Helical minibinder designs against a halobacterial ArsR family regulator

The surface covered by the binder ran from the end of a helix and its adjoining loop across to a pair of strands and the turn between them. It belonged to an ArsR family transcriptional regulator from Halobacteria, and the binder was a three-helix protein of 64 residues. Every structure and binding outcome described here was predicted by computation, and none was measured.

Target sequence: MRKSASWMVLWDDRLLEIARREGHISPKTAEDSGYVHITNAQISRRLSKLADHGLLRRLPNGVYTITAEGEKYLDGELNAEELHDESENGDKAQA

Starting binder: SMEERKIEGNKELIEKYIEEAKNGIEPAVNILTIIALLIIMAEEGPPARKMAEKLAKKALEALS

Co-folded model of the target and the binder:
């Protein structure tokens, strides 16, 4: 079972699932998938937030790929509440 | 398989960016993105690394 965090919304799981399945995700491909029914601007904010917490990796052209942490989250092997903003190399607090 | 789909999705993306860079469409950004994707693929296991090696050669031939 996945262990979501208070900062996450239900759409975040679908975004990560698309990224794992396709190898990549952008606001355009998420919209085009038909699985993410929020605006392009909202998708862009969610992708950025997922990347800030280390579940996605930003690429220079505005596309994202899933990280090892993002894959572990989807497999229920990581507690997303323990993630930190990647402004530092800090580890998550112990539960 | 999910692994095969991920490799194929990344291949298609890289091929698109090679073509865009070759045609002068945001070439610096597209080349940097190709490099990032190749590095990511190279660390995802032998099938992805083998594809990344093929795509790296394709990119060099197209963009040199």

At the start, binder helix 1 lay along target Arg20, Arg21, Glu22, Gly23 and His24 and reached target Asn61 and Glu71. Helix 2 covered target Arg57, Leu59, Pro60 and Asn61. Each design was made from and compared with the reference, meaning the best design up to that point. Residues below are the binder's unless assigned to the target.

1. K6G+A36S was predicted to bind much more weakly than the starting design, which remained the reference. Lys6 in helix 1 had rested against target Gly23 and formed a salt bridge with target Glu71, while Ala36 in helix 2 had grazed target Leu59. The variant could not be placed reliably. Glycine cannot make that bridge and tends to loosen helices, and serine adds polarity beside a leucine, so either change may have hurt.

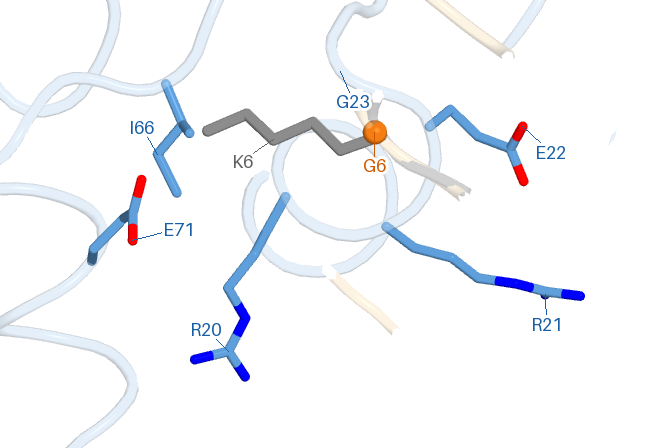
K6G laid onto the earlier pose, with the old side chain in gray, the new residue in orange and target residues, including Gly23 and Glu71, in blue. In every panel, a dashed line is a polar contact in that particular model; a bond that most other predictions lack is treated as absent in the text.

2. I40V+K50E+E53K+S64N greatly improved predicted binding and became the reference. In helix 2, Ile40 had leaned on target Arg57, whereas the smaller Val40 met target Thr65. The other changes, in helix 3 and the tail, were at positions with no lasting target contact. Elsewhere, Asn10 gained a hydrogen bond to target His24, Asn30 gained one to target Asn61, Tyr17 settled against target Val63, and Thr33 left target Leu59. Valine may have let the helices seat differently, but its effect was not isolated.

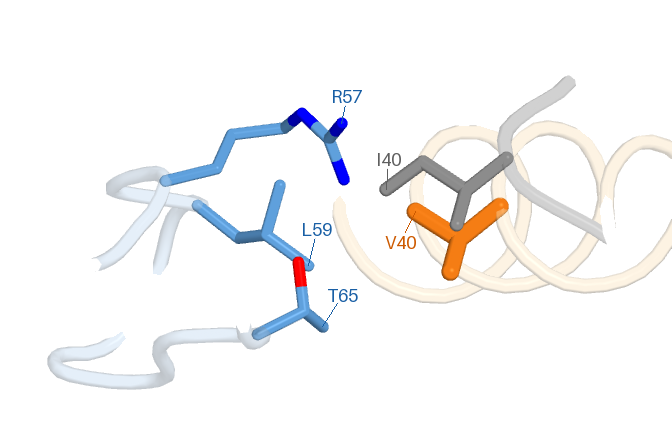
I40V beside target Arg57, Leu59 and Thr65.

3. With K6N+N10Q+T33Y+E43W, the design was far less likely to bind, by the model. In the reference, Lys6 paired with target Glu71, Asn10 hydrogen-bonded to target His24, and Thr33 sat against target Val63, while Glu43 had no regular partner. No dependable complex emerged. The loss of lysine's charge and the crowding from a tyrosine at position 33 were both plausible causes.

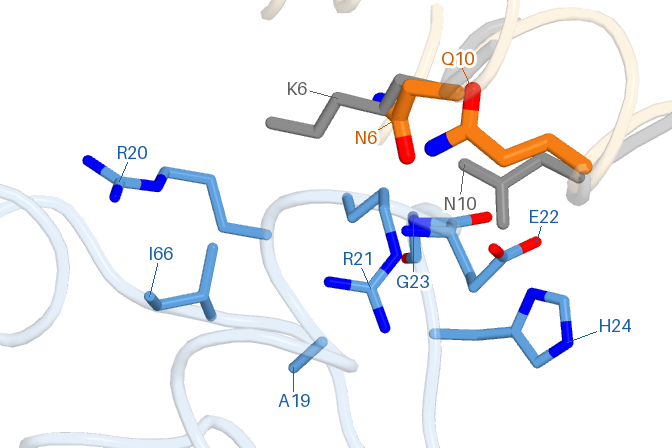
K6N+N10Q superimposed on the earlier pose, near target Glu22, Gly23 and His24.

4. K6T+Y17H+T33L+L37M sharply reduced predicted binding. Tyr17 and Thr33 had both contacted target Val63, and Leu37 had made a nonpolar contact with target Leu59. The changes thus reshaped much of the face covering the strands while also removing the charge that paired with target Glu71. The model found no convincing arrangement, and the blame could not be divided.

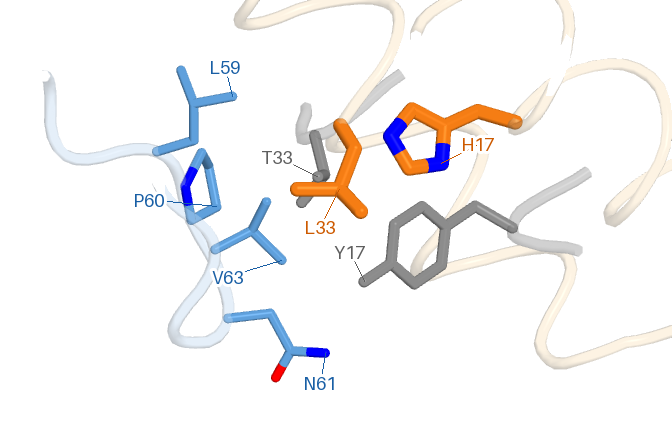
T33L+Y17H with target Leu59, Pro60, Asn61 and Val63.

5. Much weaker binding was predicted for R5A+T33Y. Arg5 in helix 1 had lain against target Arg21, and Thr33 against target Val63, but the variant's position was uncertain. Alanine probably fell short of the surface that arginine reached, and tyrosine may have been too large for the space that threonine filled.

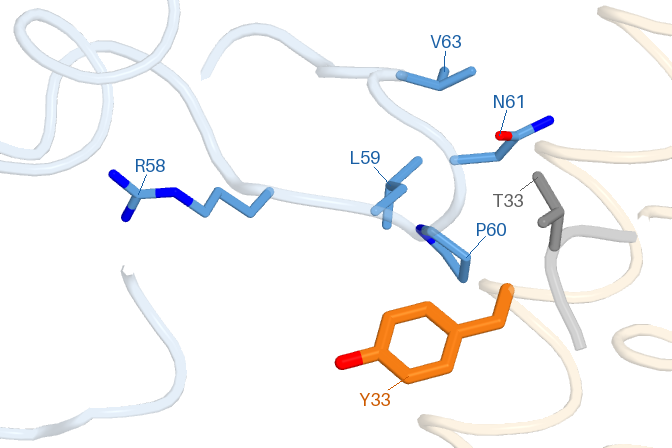
T33Y among target Leu59, Pro60, Asn61 and Val63.

6. N30S+L32E+K53E+L60K left the binder far less likely to bind, by the model. Asn30 had hydrogen-bonded to target Asn61 and Leu32 had brushed target Pro60, while Lys53 and Leu60 in helix 3 were off the interface. No trustworthy placement was available to show new contacts. Serine may have been too short for the hydrogen bond, or lysine in place of Leu60 may have disturbed the binder's own fold.

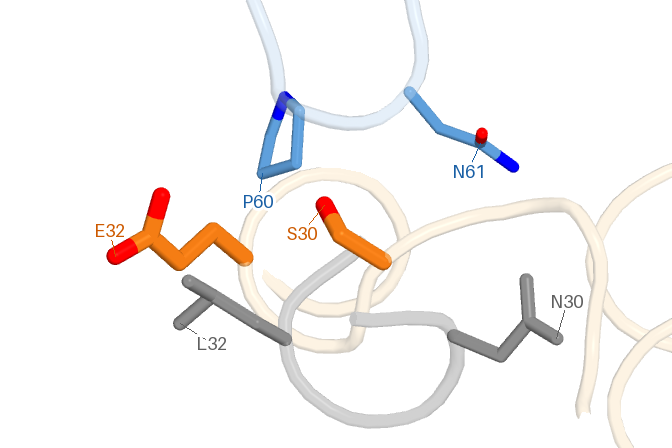
N30S+L32E laid over the earlier pose, beside target Pro60 and Asn61.

7. R5K+L13F was predicted to bind more weakly. Lys5 only skimmed target Arg21, where arginine had made fuller contact, and Phe13 lay against target His24 as leucine had. Asn10 gained a main-chain hydrogen bond with target Glu22, but Tyr17 lost contact with target Val63 and Val29 with target Asn61. The larger ring may have nudged the binder off the strands, although the shorter side chain at position 5 could also have contributed.

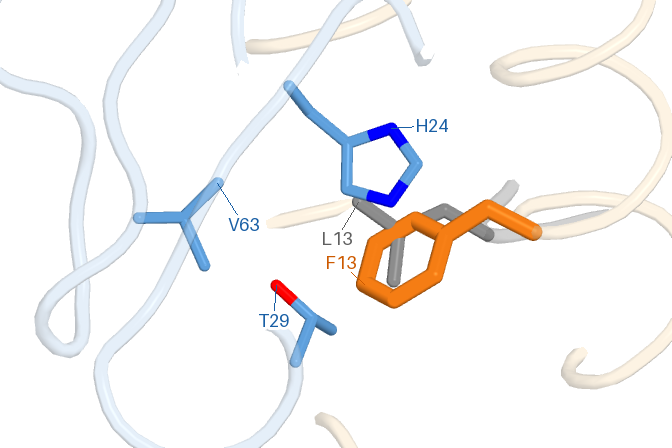
L13F with target His24, Thr29 and Val63.

8. For L13K+L37P, predicted binding was greatly reduced. Leu13 had covered target His24 and Leu37 had met target Leu59, and without them the model could not settle on a complex. Lysine brought a charge to a position that had offered nonpolar surface. Proline, which lacks the backbone hydrogen that a helix uses, probably distorted helix 2.

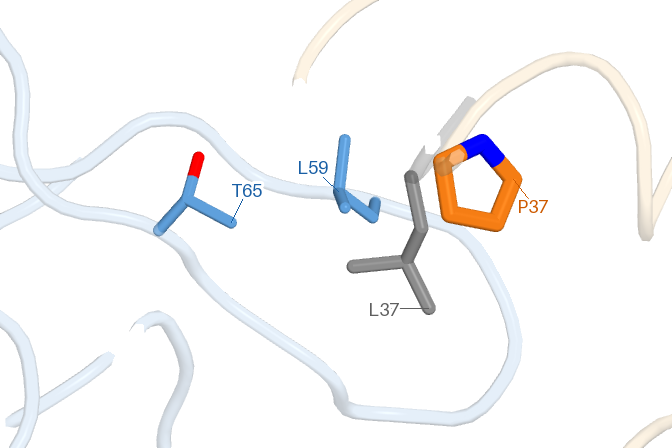
L37P superimposed on the earlier pose, near target Leu59 and Thr65.

9. K6M+G9A+L32Q+V40I was predicted to bind far more weakly. Methionine removed the charge facing target Glu71, and alanine added a methyl group where Gly9 passed close to target Glu22 and His24. Glutamine replaced a leucine in marginal contact with target Pro60, and isoleucine displaced the valine at target Thr65. The binding geometry was unresolved, but lost charge pairing and added bulk were reasonable suspects.

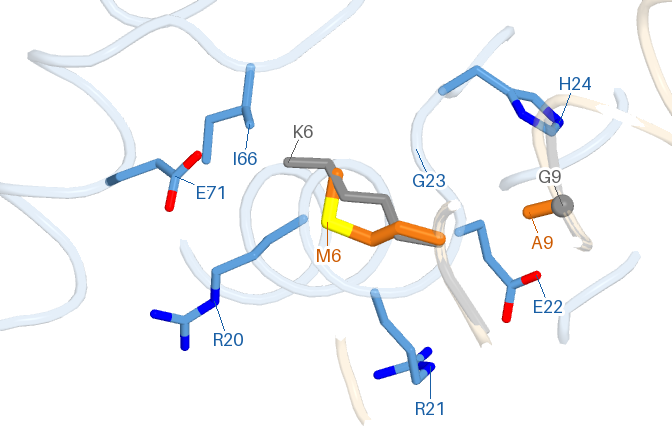
K6M+G9A laid onto the earlier pose, with target Glu22, Gly23, His24 and Glu71.

10. By the model, L13V+T33S made binding much less likely. Both changes shortened interface side chains, Leu13 at target His24 and Thr33 at target Val63, and no well-defined complex remained. Each removed only a single carbon, which suggested that at least one of these positions depended on a close fit. Valine's lower preference for helices may have added to the cost.

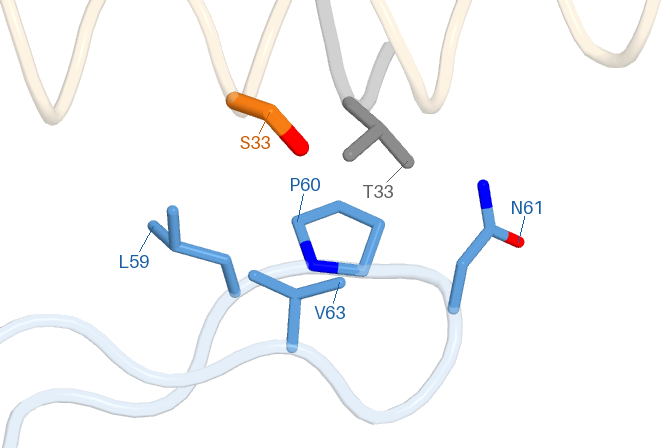
T33S beside target Leu59, Pro60, Asn61 and Val63.

11. K53E+N64S was predicted to bind more tightly and was carried forward as the reference. It restored the starting residues at position 53 in helix 3 and position 64 in the tail, leaving I40V+K50E as the only differences from the start. Neither position had a persistent target contact before or after, so the contacts did not explain the gain. The result did show that the advance in design 2 had not required E53K+S64N.

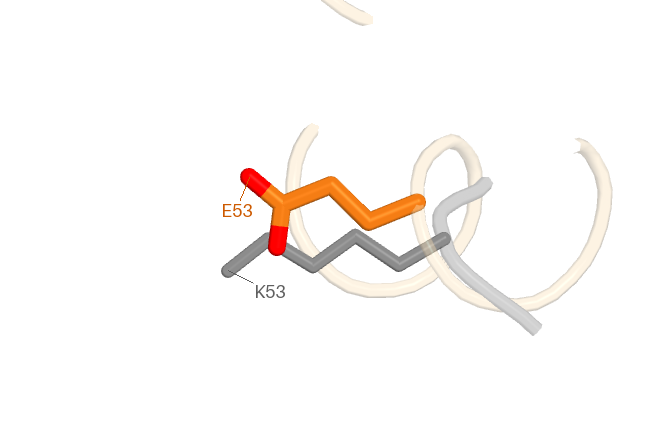
K53E, with no target residue near enough to be drawn.

12. E20D+L32E left predicted binding essentially unchanged, and the reference was kept. Position 20 in helix 1 stayed off the interface with either acid. Glu32 rested against target Pro60, which leucine had only grazed. The methylene groups of glutamate can lie on a proline ring while its charge stays in water, which may explain why it was tolerated.

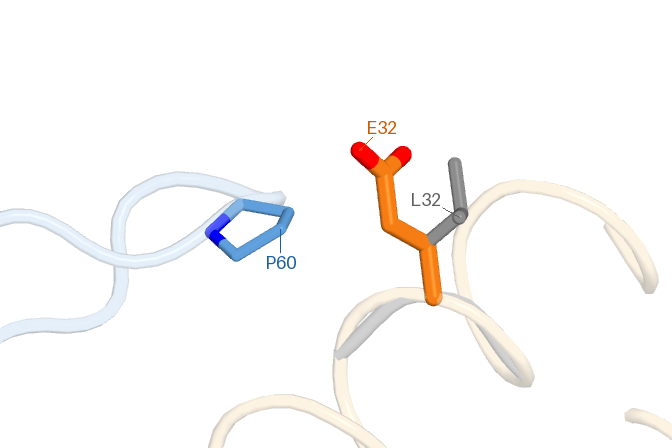
L32E next to target Pro60.

13. R5S+N10F+L13V+T33N reduced predicted binding severely. Arg5 had contacted target Arg21, Asn10 and Leu13 had both engaged target His24, and Thr33 had sat against target Pro60 and Val63. The variant had no reliable placement. Phenylalanine could not supply asparagine's hydrogen bond, and the other changes all reduced nonpolar surface, so several losses probably added up.

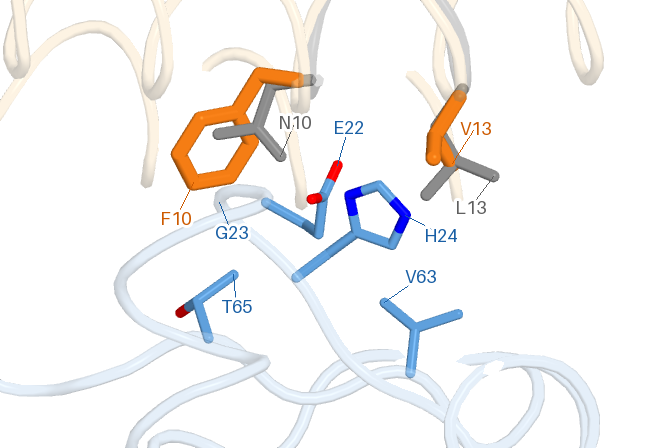
N10F+L13V laid over the earlier pose, near target Gly23, His24 and Val63.

14. M2Y+G9R was far less likely to bind, according to the model. Met2, at the start of helix 1, had touched target Arg20, and Gly9 had just reached target Glu22 and His24. Where the variant would sit was unclear. Arginine at position 9 could in principle have paired with target Glu22, but there may have been no room for it, and the rigid tyrosine may also have fitted poorly.

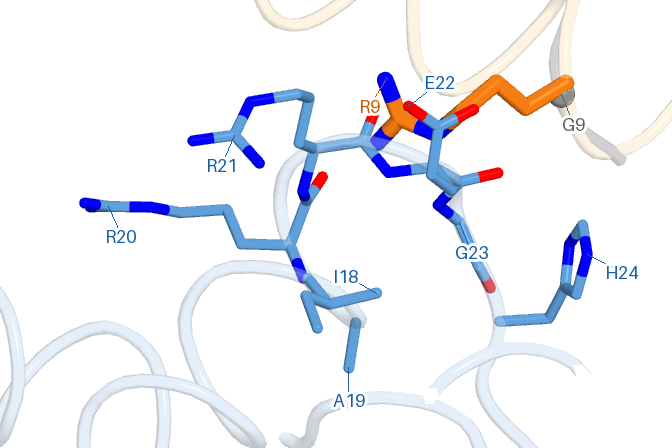
G9R superimposed on the earlier pose, by target Arg21, Glu22, Gly23 and His24.

15. With Y17F+T33M, much weaker binding was predicted. Tyr17 had met target Val63, and Thr33 had nestled against target Pro60 and Val63. Both changes removed a hydroxyl group, methionine also added length, and the model gave no credible complex. Greater hydrophobicity apparently could not replace the shape or polarity of the original pair.

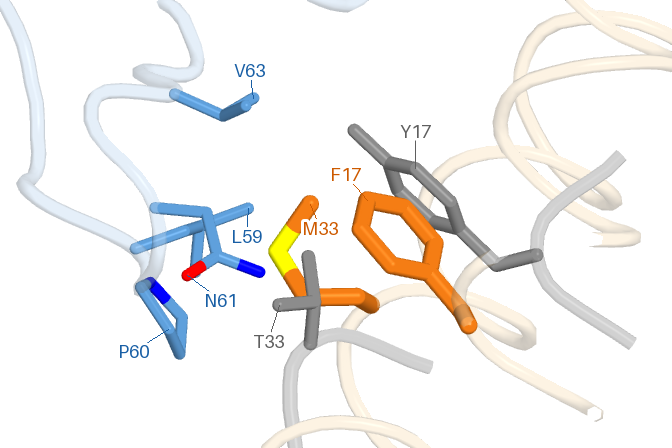
T33M+Y17F with target Leu59, Pro60, Asn61 and Val63.

16. K6Q+L37V brought a large reduction in predicted binding. Gln6 kept the contact with target Gly23 and added one with target Arg20, but the salt bridge to target Glu71 was gone. Val37 hardly reached target Leu59, against which leucine had fitted. The result was consistent with a need for charge at position 6, reach at position 37, or both.

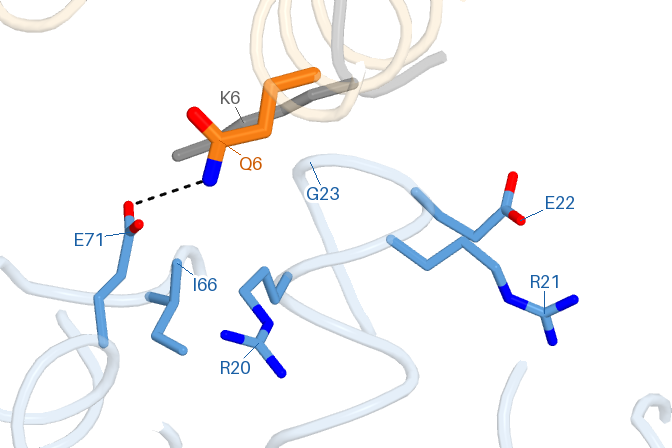
K6Q among target Arg20, Gly23 and Glu71.

17. N10Q+L32E improved predicted binding and became the reference. Asn10 had hydrogen-bonded to target His24. The longer Gln10 bonded instead to the backbone of target Gly23 while still lying against that residue, and the backbone of Gly9 took up a hydrogen bond to target His24. Glu32 again made fuller contact with target Pro60. Because L32E had been neutral alongside E20D, glutamine was the likelier source of the gain, though it was never tested alone. Its presence in design 3 suggested that the accompanying changes had caused that loss.

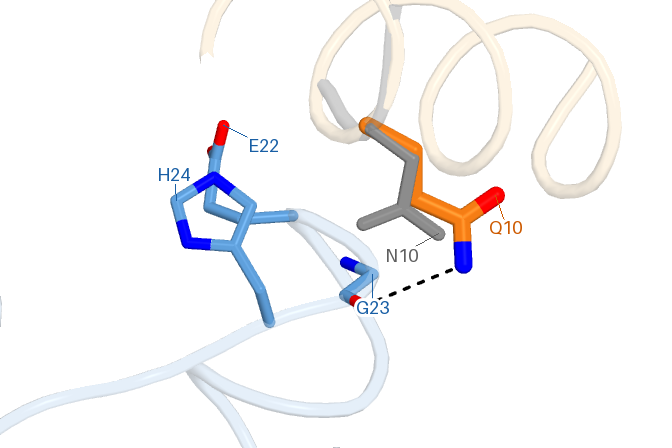
N10Q beside target Glu22, Gly23 and His24.

18. R5S+K6M was predicted to bind much more weakly than the new reference. Arg5 had lain along target Arg21, and Lys6 had touched target Gly23 and paired with target Glu71. The model could not locate the variant with any certainty. Serine lacks arginine's reach, and methionine resembles lysine in length but has no charge, so the early part of helix 1 may have lost its hold.

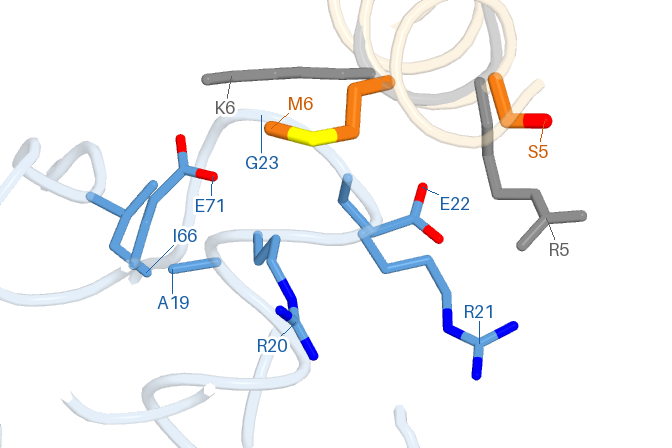
K6M+R5S laid onto the earlier pose, near target Arg21, Gly23 and Glu71.

19. K6R+V40E reduced predicted binding and was not kept. Arg6 still touched target Gly23 but, despite its positive charge, made no salt bridge with target Glu71. Glu40 retained valine's contact with target Thr65, added a hydrogen bond to it and formed a salt bridge with target Arg57. These gains may have been outweighed by the lost lysine bridge or by the cost of drawing a carboxylate partly out of water.

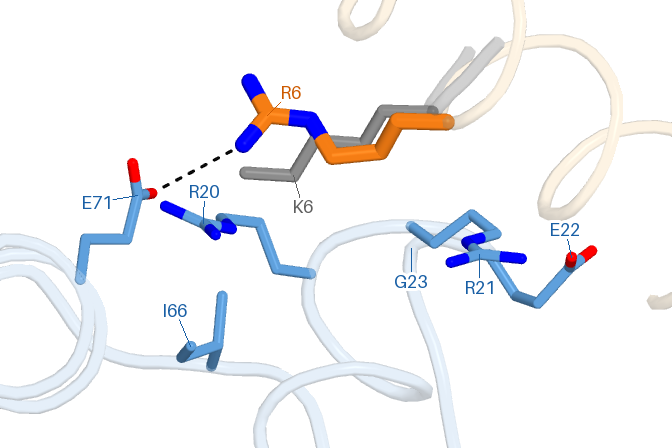
K6R with target Arg20, Gly23 and Glu71.

Design 17 was the best overall. It differed from the start by N10Q+L32E+I40V+K50E, had a confidently modelled interface and was predicted to bind much more tightly than the starting binder.

Final binder: SMEERKIEGQKELIEKYIEEAKNGIEPAVNIETIIALLIVMAEEGPPAREMAEKLAKKALEALS

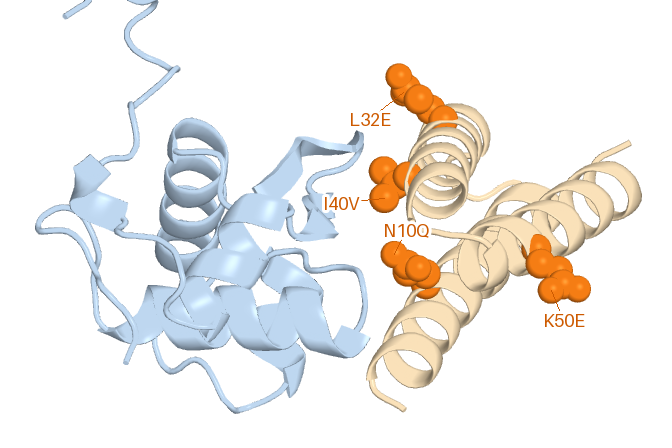
The whole final complex, with the target in pale blue, the binder in pale orange and side chains that differ from the start as orange spheres.

Changes were always made in groups, so the preferences of single positions remain inferences. Along helix 1, the predictions favored a long arginine at position 5 against target Arg21 and a lysine at 6 paired with target Glu71. Every design that replaced that lysine fared worse, even with arginine. They also favored glycine at 9 and an amide at 10, glutamine in the best design, for hydrogen bonds to the target's Gly23 and His24, with leucine at 13 covering that histidine. Glu12 ended up near the like charge of target Glu22, and no design tested an alternative.

Over the target's strands, the predictions favored modest, closely fitting side chains: Val29 at target Asn61, Thr33 at target Val63, Ala36 and Leu37 at target Leu59, and Val40 at target Thr65. Position 32 accepted leucine or glutamate beside target Pro60. The designs they disfavored included those that added bulk at 9 or 33, trimmed the side chains at 5, 13, 33 or 37, put an aromatic ring at 10 or 13, or placed proline in helix 2.